Target, the mesencephalic astrocyte-derived neurotrophic factor homolog of Necator americanus: MLASVPVLFLMVGYVLAQQKPCEVCVKVLTDAMAKVPDKDKSSPDSIAKVIREHCKDARNKDHKFCFYIGALPESATSIMVDVSKPLSWSMPAEKVCEKLKSKDAQICELKYDKPLDWKNIDLKKMRVKELKNILNEWGEVCKGCTEKSEFVKRIEELKPKYVKEEL

Starting design, a 75-residue minibinder: MSPEEIFEELFEEFEAGRPEDLDRNFRALLRRFRERLEAQGYSREEAKSLFGQYFWMSIDEDPERLAAIFEEFFA

Structure prediction before any mutation:
Amino acid sequence: MLASVPVLFLMVGYVLAQQKPCEVCVKVLTDAMAKVPDKDKSSPDSIAKVIREHCKDARNKDHKFCFYIGALPESATSIMVDVSKPLSWSMPAEKVCEKLKSKDAQICELKYDKPLDWKNIDLKKMRVKELKNILNEWGEVCKGCTEKSEFVKRIEELKPKYVKEEL
Amino acid sequence: MSPEEIFEELFEEFEAGRPEDLDRNFRALLRRFRERLEAQGYSREEAKSLFGQYFWMSIDEDPERLAAIFEEFFA
Repeated sequence: MLASVPVLFLMVGYVLAQQKPCEVCVKVLTDAMAKVPDKDKSSPDSIAKVIREHCKDARNKDHKFCFYIGALPESATSIMVDVSKPLSWSMPAEKVCEKLKSKDAQICELKYDKPLDWKNIDLKKMRVKELKNILNEWGEVCKGCTEKSEFVKRIEELKPKYVKEEL
Repeated sequence: MSPEEIFEELFEEFEAGRPEDLDRNFRALLRRFRERLEAQGYSREEAKSLFGQYFWMSIDEDPERLAAIFEEFFA
């Protein structure tokens, strides 16, 4: 009975607990830069334009990131120069996001939610805000909904479209 | 040699340089990297992109001074 299971378990648990730094920032900027034509990748103005266009349809955490950097019409201030200029130097999104952290700490605090456990979930026990986030992530609305039960019903109706059974 | 291995070799020489020679050494790093990649058939834009990807991850300092040199070099 000499196996050091606690040591191996601690090392595995430590690795699994680490998350990618600034994961929302890195994801959004990486996805937006993939849409920039090669000829425009040295142009801060062209990059900023593509990021703003990418942000038009952003939802949930991506939308919050877009709001924080000033890429949305409703943003009060903009740090887009601090985003697009380093990207025009071919600076990786990871490094750009690390630098943005010093300008606005909220940017790197954004993290994606864990996937919902659809097999064990009880929608009736969730908050209305959480139910709305599910619909918003799917790009769906609950027309005329005011009670929690209406949101639950709507999600159950849409579940076959968006949630695949696990094998 | 891969582009990353070429960069690492040249970056080691750059890091060994004196702080007062920073601008000169950075210009030499840019020139040598581009020349080595172009000799392997990479375009100027490919060399710029690969250099930026490797270099900006490799430094901790504020990039503004070196970025101005970078922009000038690839203009």

The site comprised the target's helical residues Lys85, Ser88, Trp89, Lys95 and Lys99, the loop residues Ser90, Met91 and Pro92, and a separate stretch including Asp38 and Ser42. All structures and binding effects described here were computed rather than measured, and may be mistaken.

The binder faced this site with its third and fourth helices and the loop between them. Its Trp56, Pro63, Ala67, Phe70 and Glu71 lay against the target's Trp89, while its Met57 rested on the target's Pro92 and Lys95. Hydrogen bonds ran from the binder's Lys48, Gln53 and Ile59 to the target's Ser42, Ser90 and Lys95, respectively, and the binder's Asp62 formed a salt bridge with the target's Lys99.

## Candidate 1: E64R

The E64R variant was predicted to bind more weakly than the starting design. In the binder's fourth helix, Glu64 had only grazed the target's Lys85 and Trp89, and arginine made no lasting contact with the target. Replacing a negative charge with a positive one near a lysine was probably unfavorable, even without close contact. The starting design remained the running best.

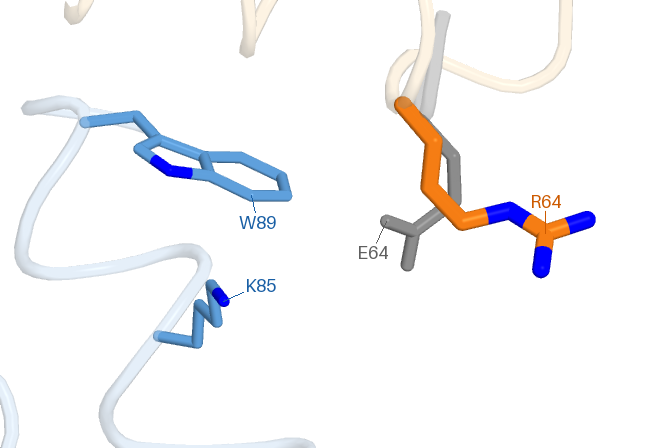
E64R beside the target's Lys85 and Trp89, with the old side chain in gray, the new one in orange and target residues in blue. Dashes in these pictures mark polar contacts in a single prediction; the text goes by what most predictions agree on, which may be fewer bonds.

## Candidate 2: A67I

A67I was expected to reduce affinity sharply and was discarded. Ala67, in the binder's fourth helix, had set its methyl group against the target's Trp89. With isoleucine, the binder could not be placed on the target with confidence. The space beside the indole ring may have been too shallow for a larger, branched side chain.

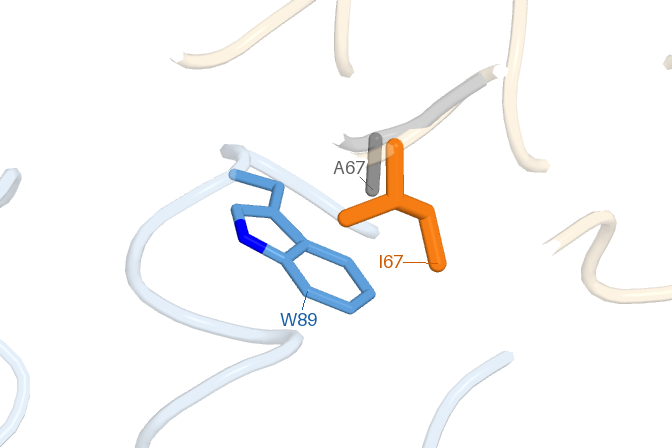
A67I near the target's Trp89, with the variant superimposed on the earlier design's pose.

## Candidate 3: P63D

With P63D, the binder was predicted to bind more weakly, and proline was retained. Pro63, at the start of the binder's fourth helix, had nestled against the target's Trp89, Met91 and Lys99, whereas aspartate kept no stable contact. The binder shifted, gaining a backbone hydrogen bond from its Trp56 to the target's Lys95 but losing the one between its Gln53 and the target's Ser90. A carboxylate seemed a poor substitute for a nonpolar ring here, despite the nearby lysine.

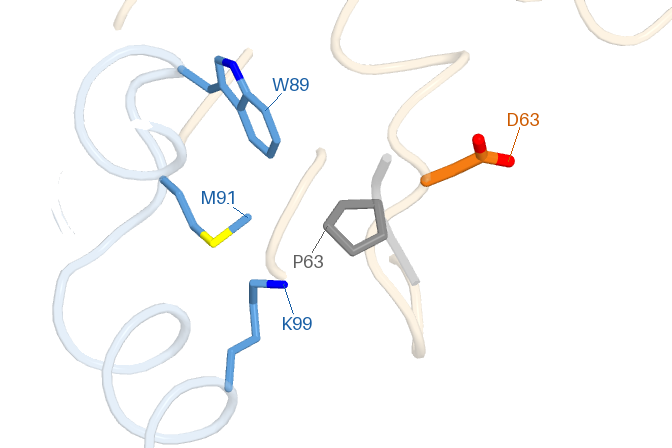
P63D with the target's Trp89, Met91 and Lys99.

## Candidate 4: S49L

S49L was expected to reduce affinity, so the running best stood. At this position in the binder's third helix, serine and leucine alike only brushed the target's Ser90. The added nonpolar bulk found no new partner, but the contacts did not explain the decline.

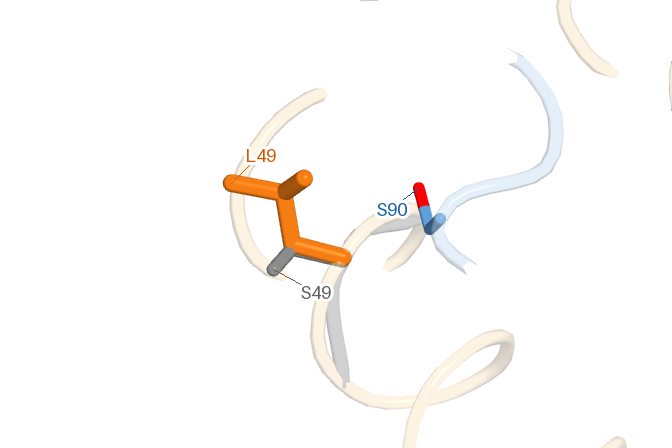
S49L near the target's Ser90, with the old binder superimposed on the new pose.

## Candidate 5: M57L

The candidate carrying M57L was predicted to bind more weakly and was set aside. Met57, in the binder's third helix, had spanned the target's Pro92 and Lys95, while leucine reached only Pro92. Both side chains are hydrophobic, so the difference probably lay in shape, methionine being longer, unbranched and more flexible.

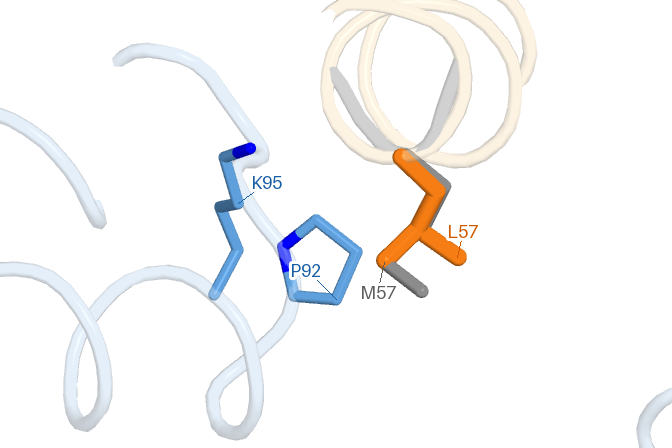
M57L with the target's Pro92 and Lys95, the old binder overlaid on the new pose.

## Candidate 6: E71M

E71M was expected to enhance affinity, and this candidate became the running best. Glu71, in the binder's fourth helix, had lain against the target's Trp89 and formed a hydrogen bond with it. Methionine gave up that bond but stayed against the ring and also reached the target's Ser42. Meanwhile, the binder's Glu64 formed a salt bridge with the target's Lys85 and settled against Trp89. Covering the indole with a pliable, uncharged side chain may have been worth more than the hydrogen bond, though the new Glu64 contacts could also have contributed.

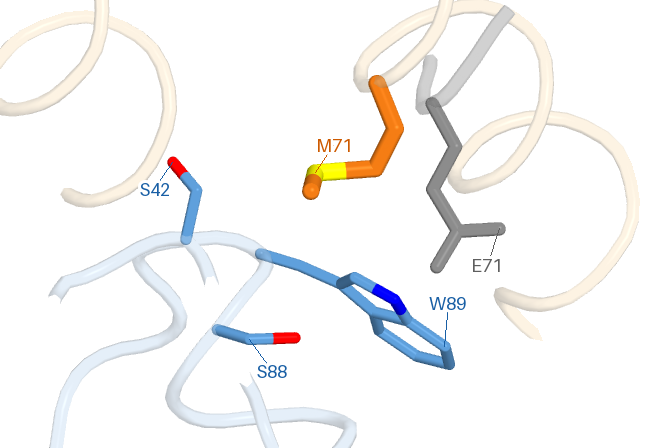
E71M with the target's Ser42, Ser88 and Trp89.

## Candidate 7: A67M

Adding A67M gave a design predicted to bind far more weakly than the running best, and the edit was dropped. Where the binder's Ala67 had fitted against the target's Trp89, methionine left no reliable model of the complex. Since a flexible chain fared as poorly as branched isoleucine, size appeared to be the limitation.

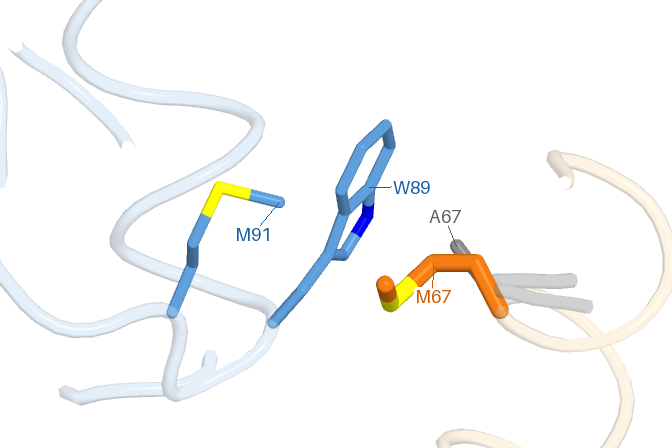
A67M near the target's Trp89 and Met91.

## Candidate 8: F26L

F26L left predicted affinity essentially unchanged and was not carried forward. Position 26 lay in the binder's second helix, where neither phenylalanine nor leucine made sustained contact with the target. The binder's Phe70 gained a contact with the target's Ser90, without evident benefit. Exchanging these nonpolar residues away from the interface appeared to be tolerated.

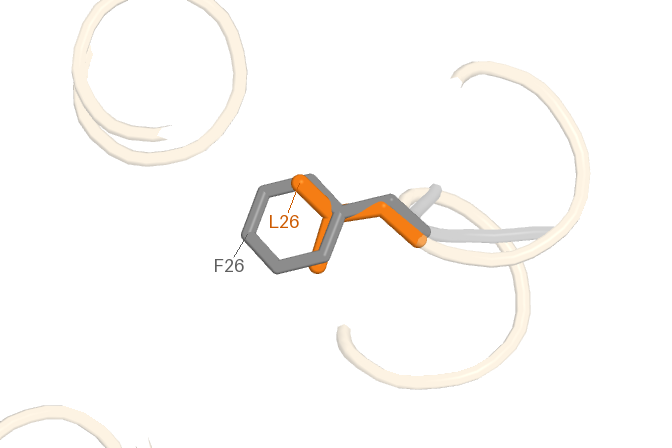
F26L, with no target residue close enough to be shown.

## Candidate 9: G52V

A large reduction in affinity was expected from G52V, and glycine stayed. Gly52, in the binder's third helix, had made only glancing contact with the target's Trp89, Ser90 and Pro92. With valine, no dependable binding arrangement emerged. Glycine's lack of a side chain probably let the helix approach the target's loop closely, so its sparse contacts did not imply spare room.

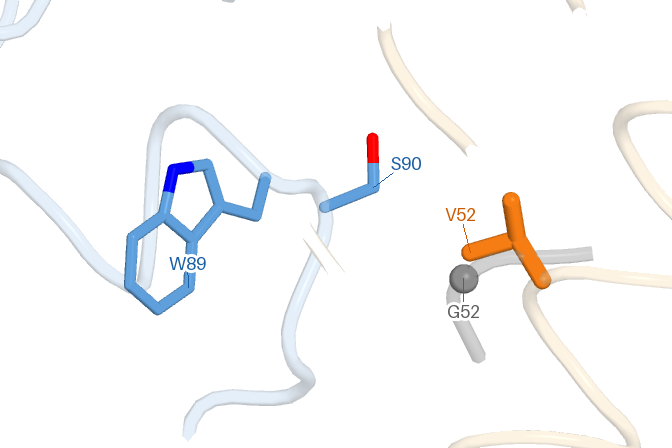
G52V near the target's Trp89 and Ser90.

## Candidate 10: F70I

The F70I variant was predicted to bind much more weakly and was not kept. Phe70, in the binder's fourth helix, had pressed against the target's Trp89, but with isoleucine the binder's placement became uncertain. Isoleucine preserved hydrophobicity, yet probably could not reproduce the reach and flat face of the phenyl ring.

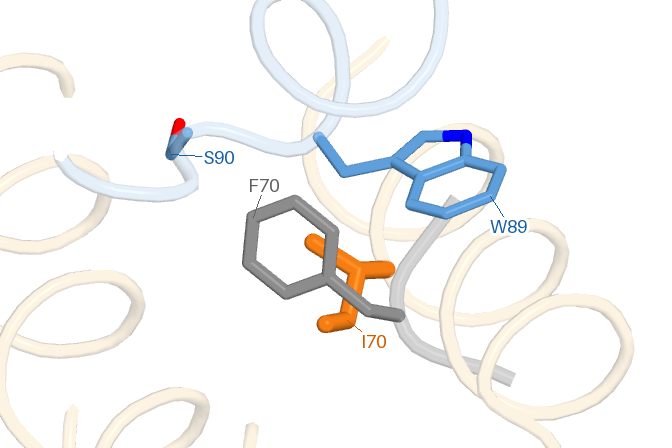
F70I near the target's Trp89 and Ser90.

## Candidate 11: F70W

F70W was expected to reduce affinity greatly, leaving the running best unchanged. Like phenylalanine, the new tryptophan lay against the target's Trp89, and it also touched the target's Ser90. However, the binder's neighboring Met71 lost its contact with the target's Ser42. The larger ring may have disturbed the surrounding fit, which suggested that aromatic character alone was insufficient.

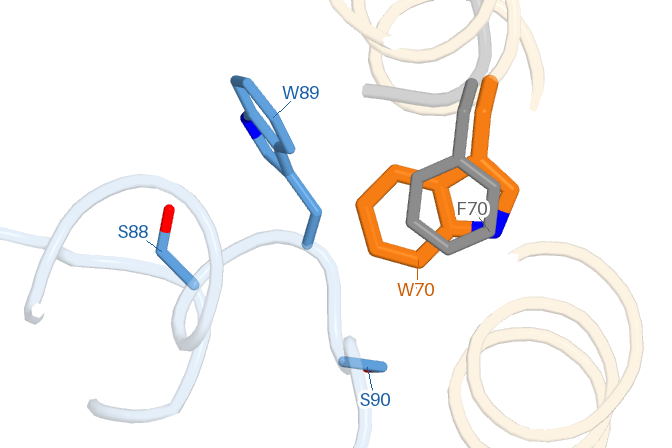
F70W with the target's Ser88, Trp89 and Ser90.

## Candidate 12: F70N

With F70N, binding was predicted to be far weaker, and phenylalanine was retained. A small polar amide replaced the binder's ring against the target's Trp89, and no trustworthy complex was obtained. Together with the isoleucine and tryptophan variants, this suggested that the position needed both the nonpolar surface and the particular dimensions of phenylalanine.

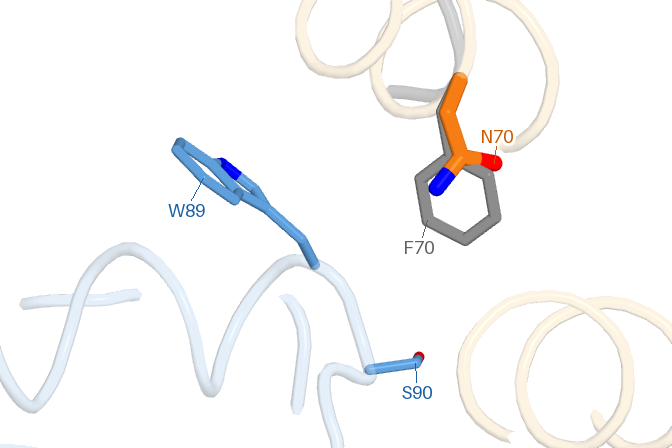
F70N near the target's Trp89 and Ser90, with the variant superimposed on the earlier design's pose.

## Candidate 13: M57R

M57R was expected to reduce affinity and was not adopted. Arginine only skimmed the target's Pro92 and Lys95, on which methionine had rested, and the binder's Pro63 lost contact with the target's Met91. As with leucine, the likely cost was poorer coverage of this patch, here perhaps compounded by a positive charge near Lys95.

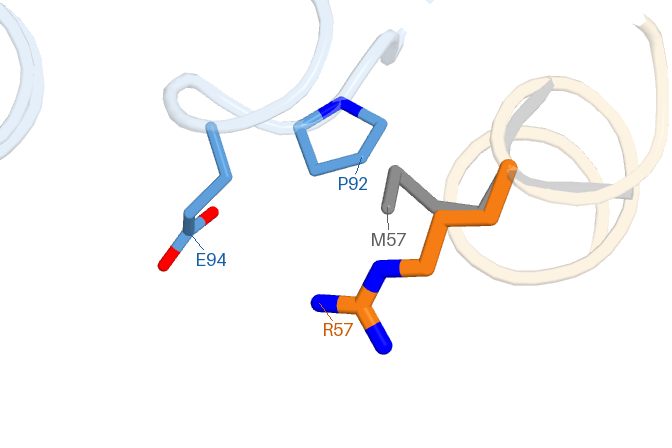
M57R near the target's Pro92 and Glu94, with the old binder overlaid on the new pose.

## Candidate 14: E64W

The design bearing E64W was predicted to bind far more weakly, so glutamate stayed. In the running best, the binder's Glu64 had paired with the target's Lys85 and leaned on Trp89. Tryptophan lay against both residues but could form no salt bridge. Added surface apparently did not compensate for the missing negative charge.

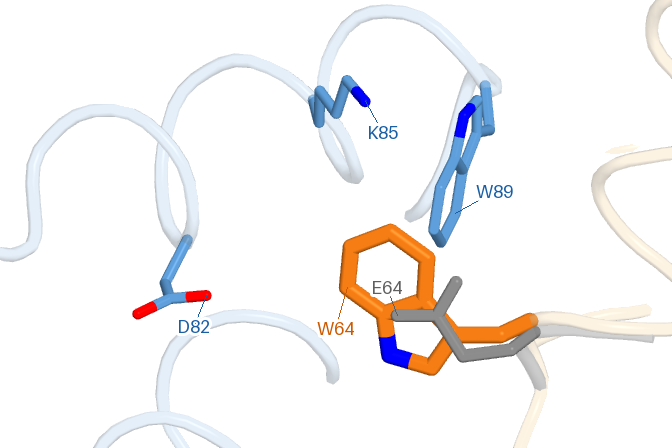
E64W with the target's Asp82, Lys85 and Trp89, the old binder superimposed on the new pose.

## Candidate 15: K48R

The K48R variant was predicted to bind more tightly and became the running best, carrying E71M with it. Lys48, in the binder's third helix, had formed a hydrogen bond with the target's Ser42. Arginine instead lay against Ser42 and made hydrogen bonds to the target's Ser90 and the backbone of Ser88. The binder's Glu45 also came to rest against the target's Asp38. Because the charge was unchanged, the gain probably reflected the guanidinium group's longer reach and ability to engage several acceptors at once.

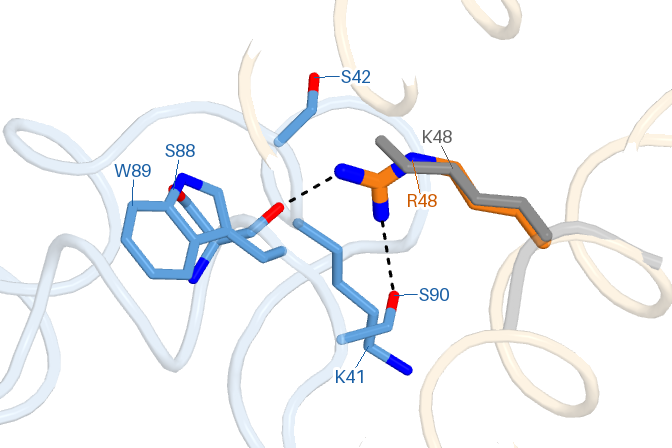
K48R with the target's Lys41, Ser42, Ser88, Trp89 and Ser90.

## Candidate 16: E64M

E64M was expected to reduce affinity substantially and was not retained. Methionine kept the contact with the target's Trp89 but lost the salt bridge to Lys85. Elsewhere, the binder's Asp60 gained a salt bridge with the target's Lys95, while its Glu45 parted from the target's Asp38. Arginine, tryptophan and methionine had each removed the carboxylate at position 64, which pointed to charge complementarity with Lys85 as their common loss.

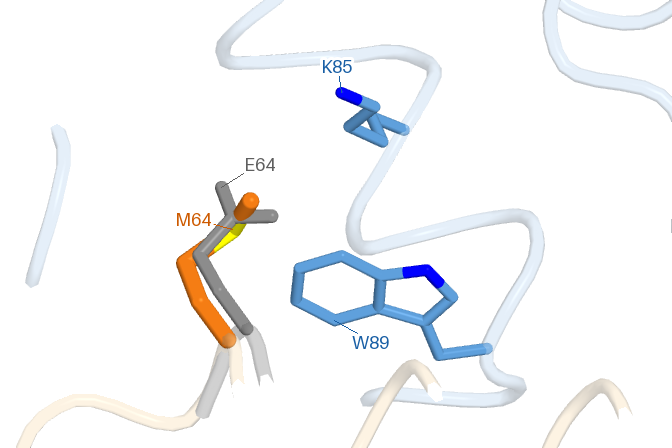
E64M with the target's Lys85 and Trp89.

## The resulting design and its site

The best design overall, K48R/E71M, was predicted to bind far more tightly than the starting design, and its interface was modelled with confidence.

Final sequence: MSPEEIFEELFEEFEAGRPEDLDRNFRALLRRFRERLEAQGYSREEARSLFGQYFWMSIDEDPERLAAIFMEFFA

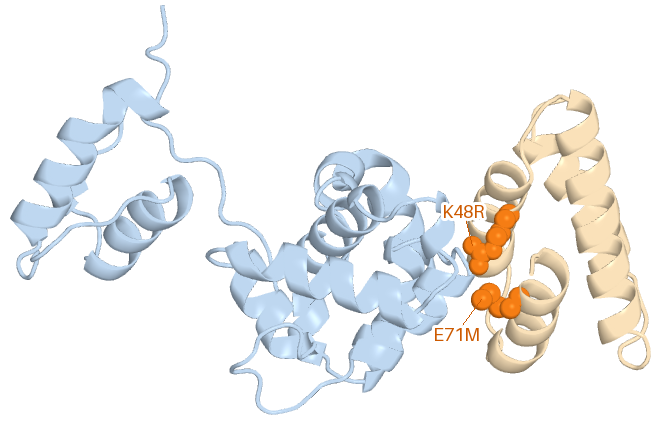
The whole final complex, with the target in pale blue, the binder in pale orange and the side chains changed by K48R/E71M as orange spheres.

The predictions favored a close, largely nonpolar enclosure of the target's Trp89. On the binder, this meant proline at 63, a small alanine at 67, phenylalanine at 70 and methionine at 71, with glycine at 52 apparently allowing close approach. The binder's Trp56 also lay against the target's Trp89 and Met91, although no substitution tested its importance. Beside this cluster, methionine at binder position 57 covered the target's Pro92 and Lys95 better than either alternative.

Around the enclosure, the predictions favored polar groups matched to specific partners: arginine at binder position 48 for the target's Ser88 backbone and Ser90, and glutamate at 64 for the target's Lys85. Backbone hydrogen bonds from the binder's Gln53 and Ile59 to the target's Ser90 and Lys95 were also present in the final model. The predictions argued against added bulk at binder positions 52 and 67, leucine at 49, aspartate at 63, loss of the negative charge at 64, and either a smaller or a larger side chain at 70.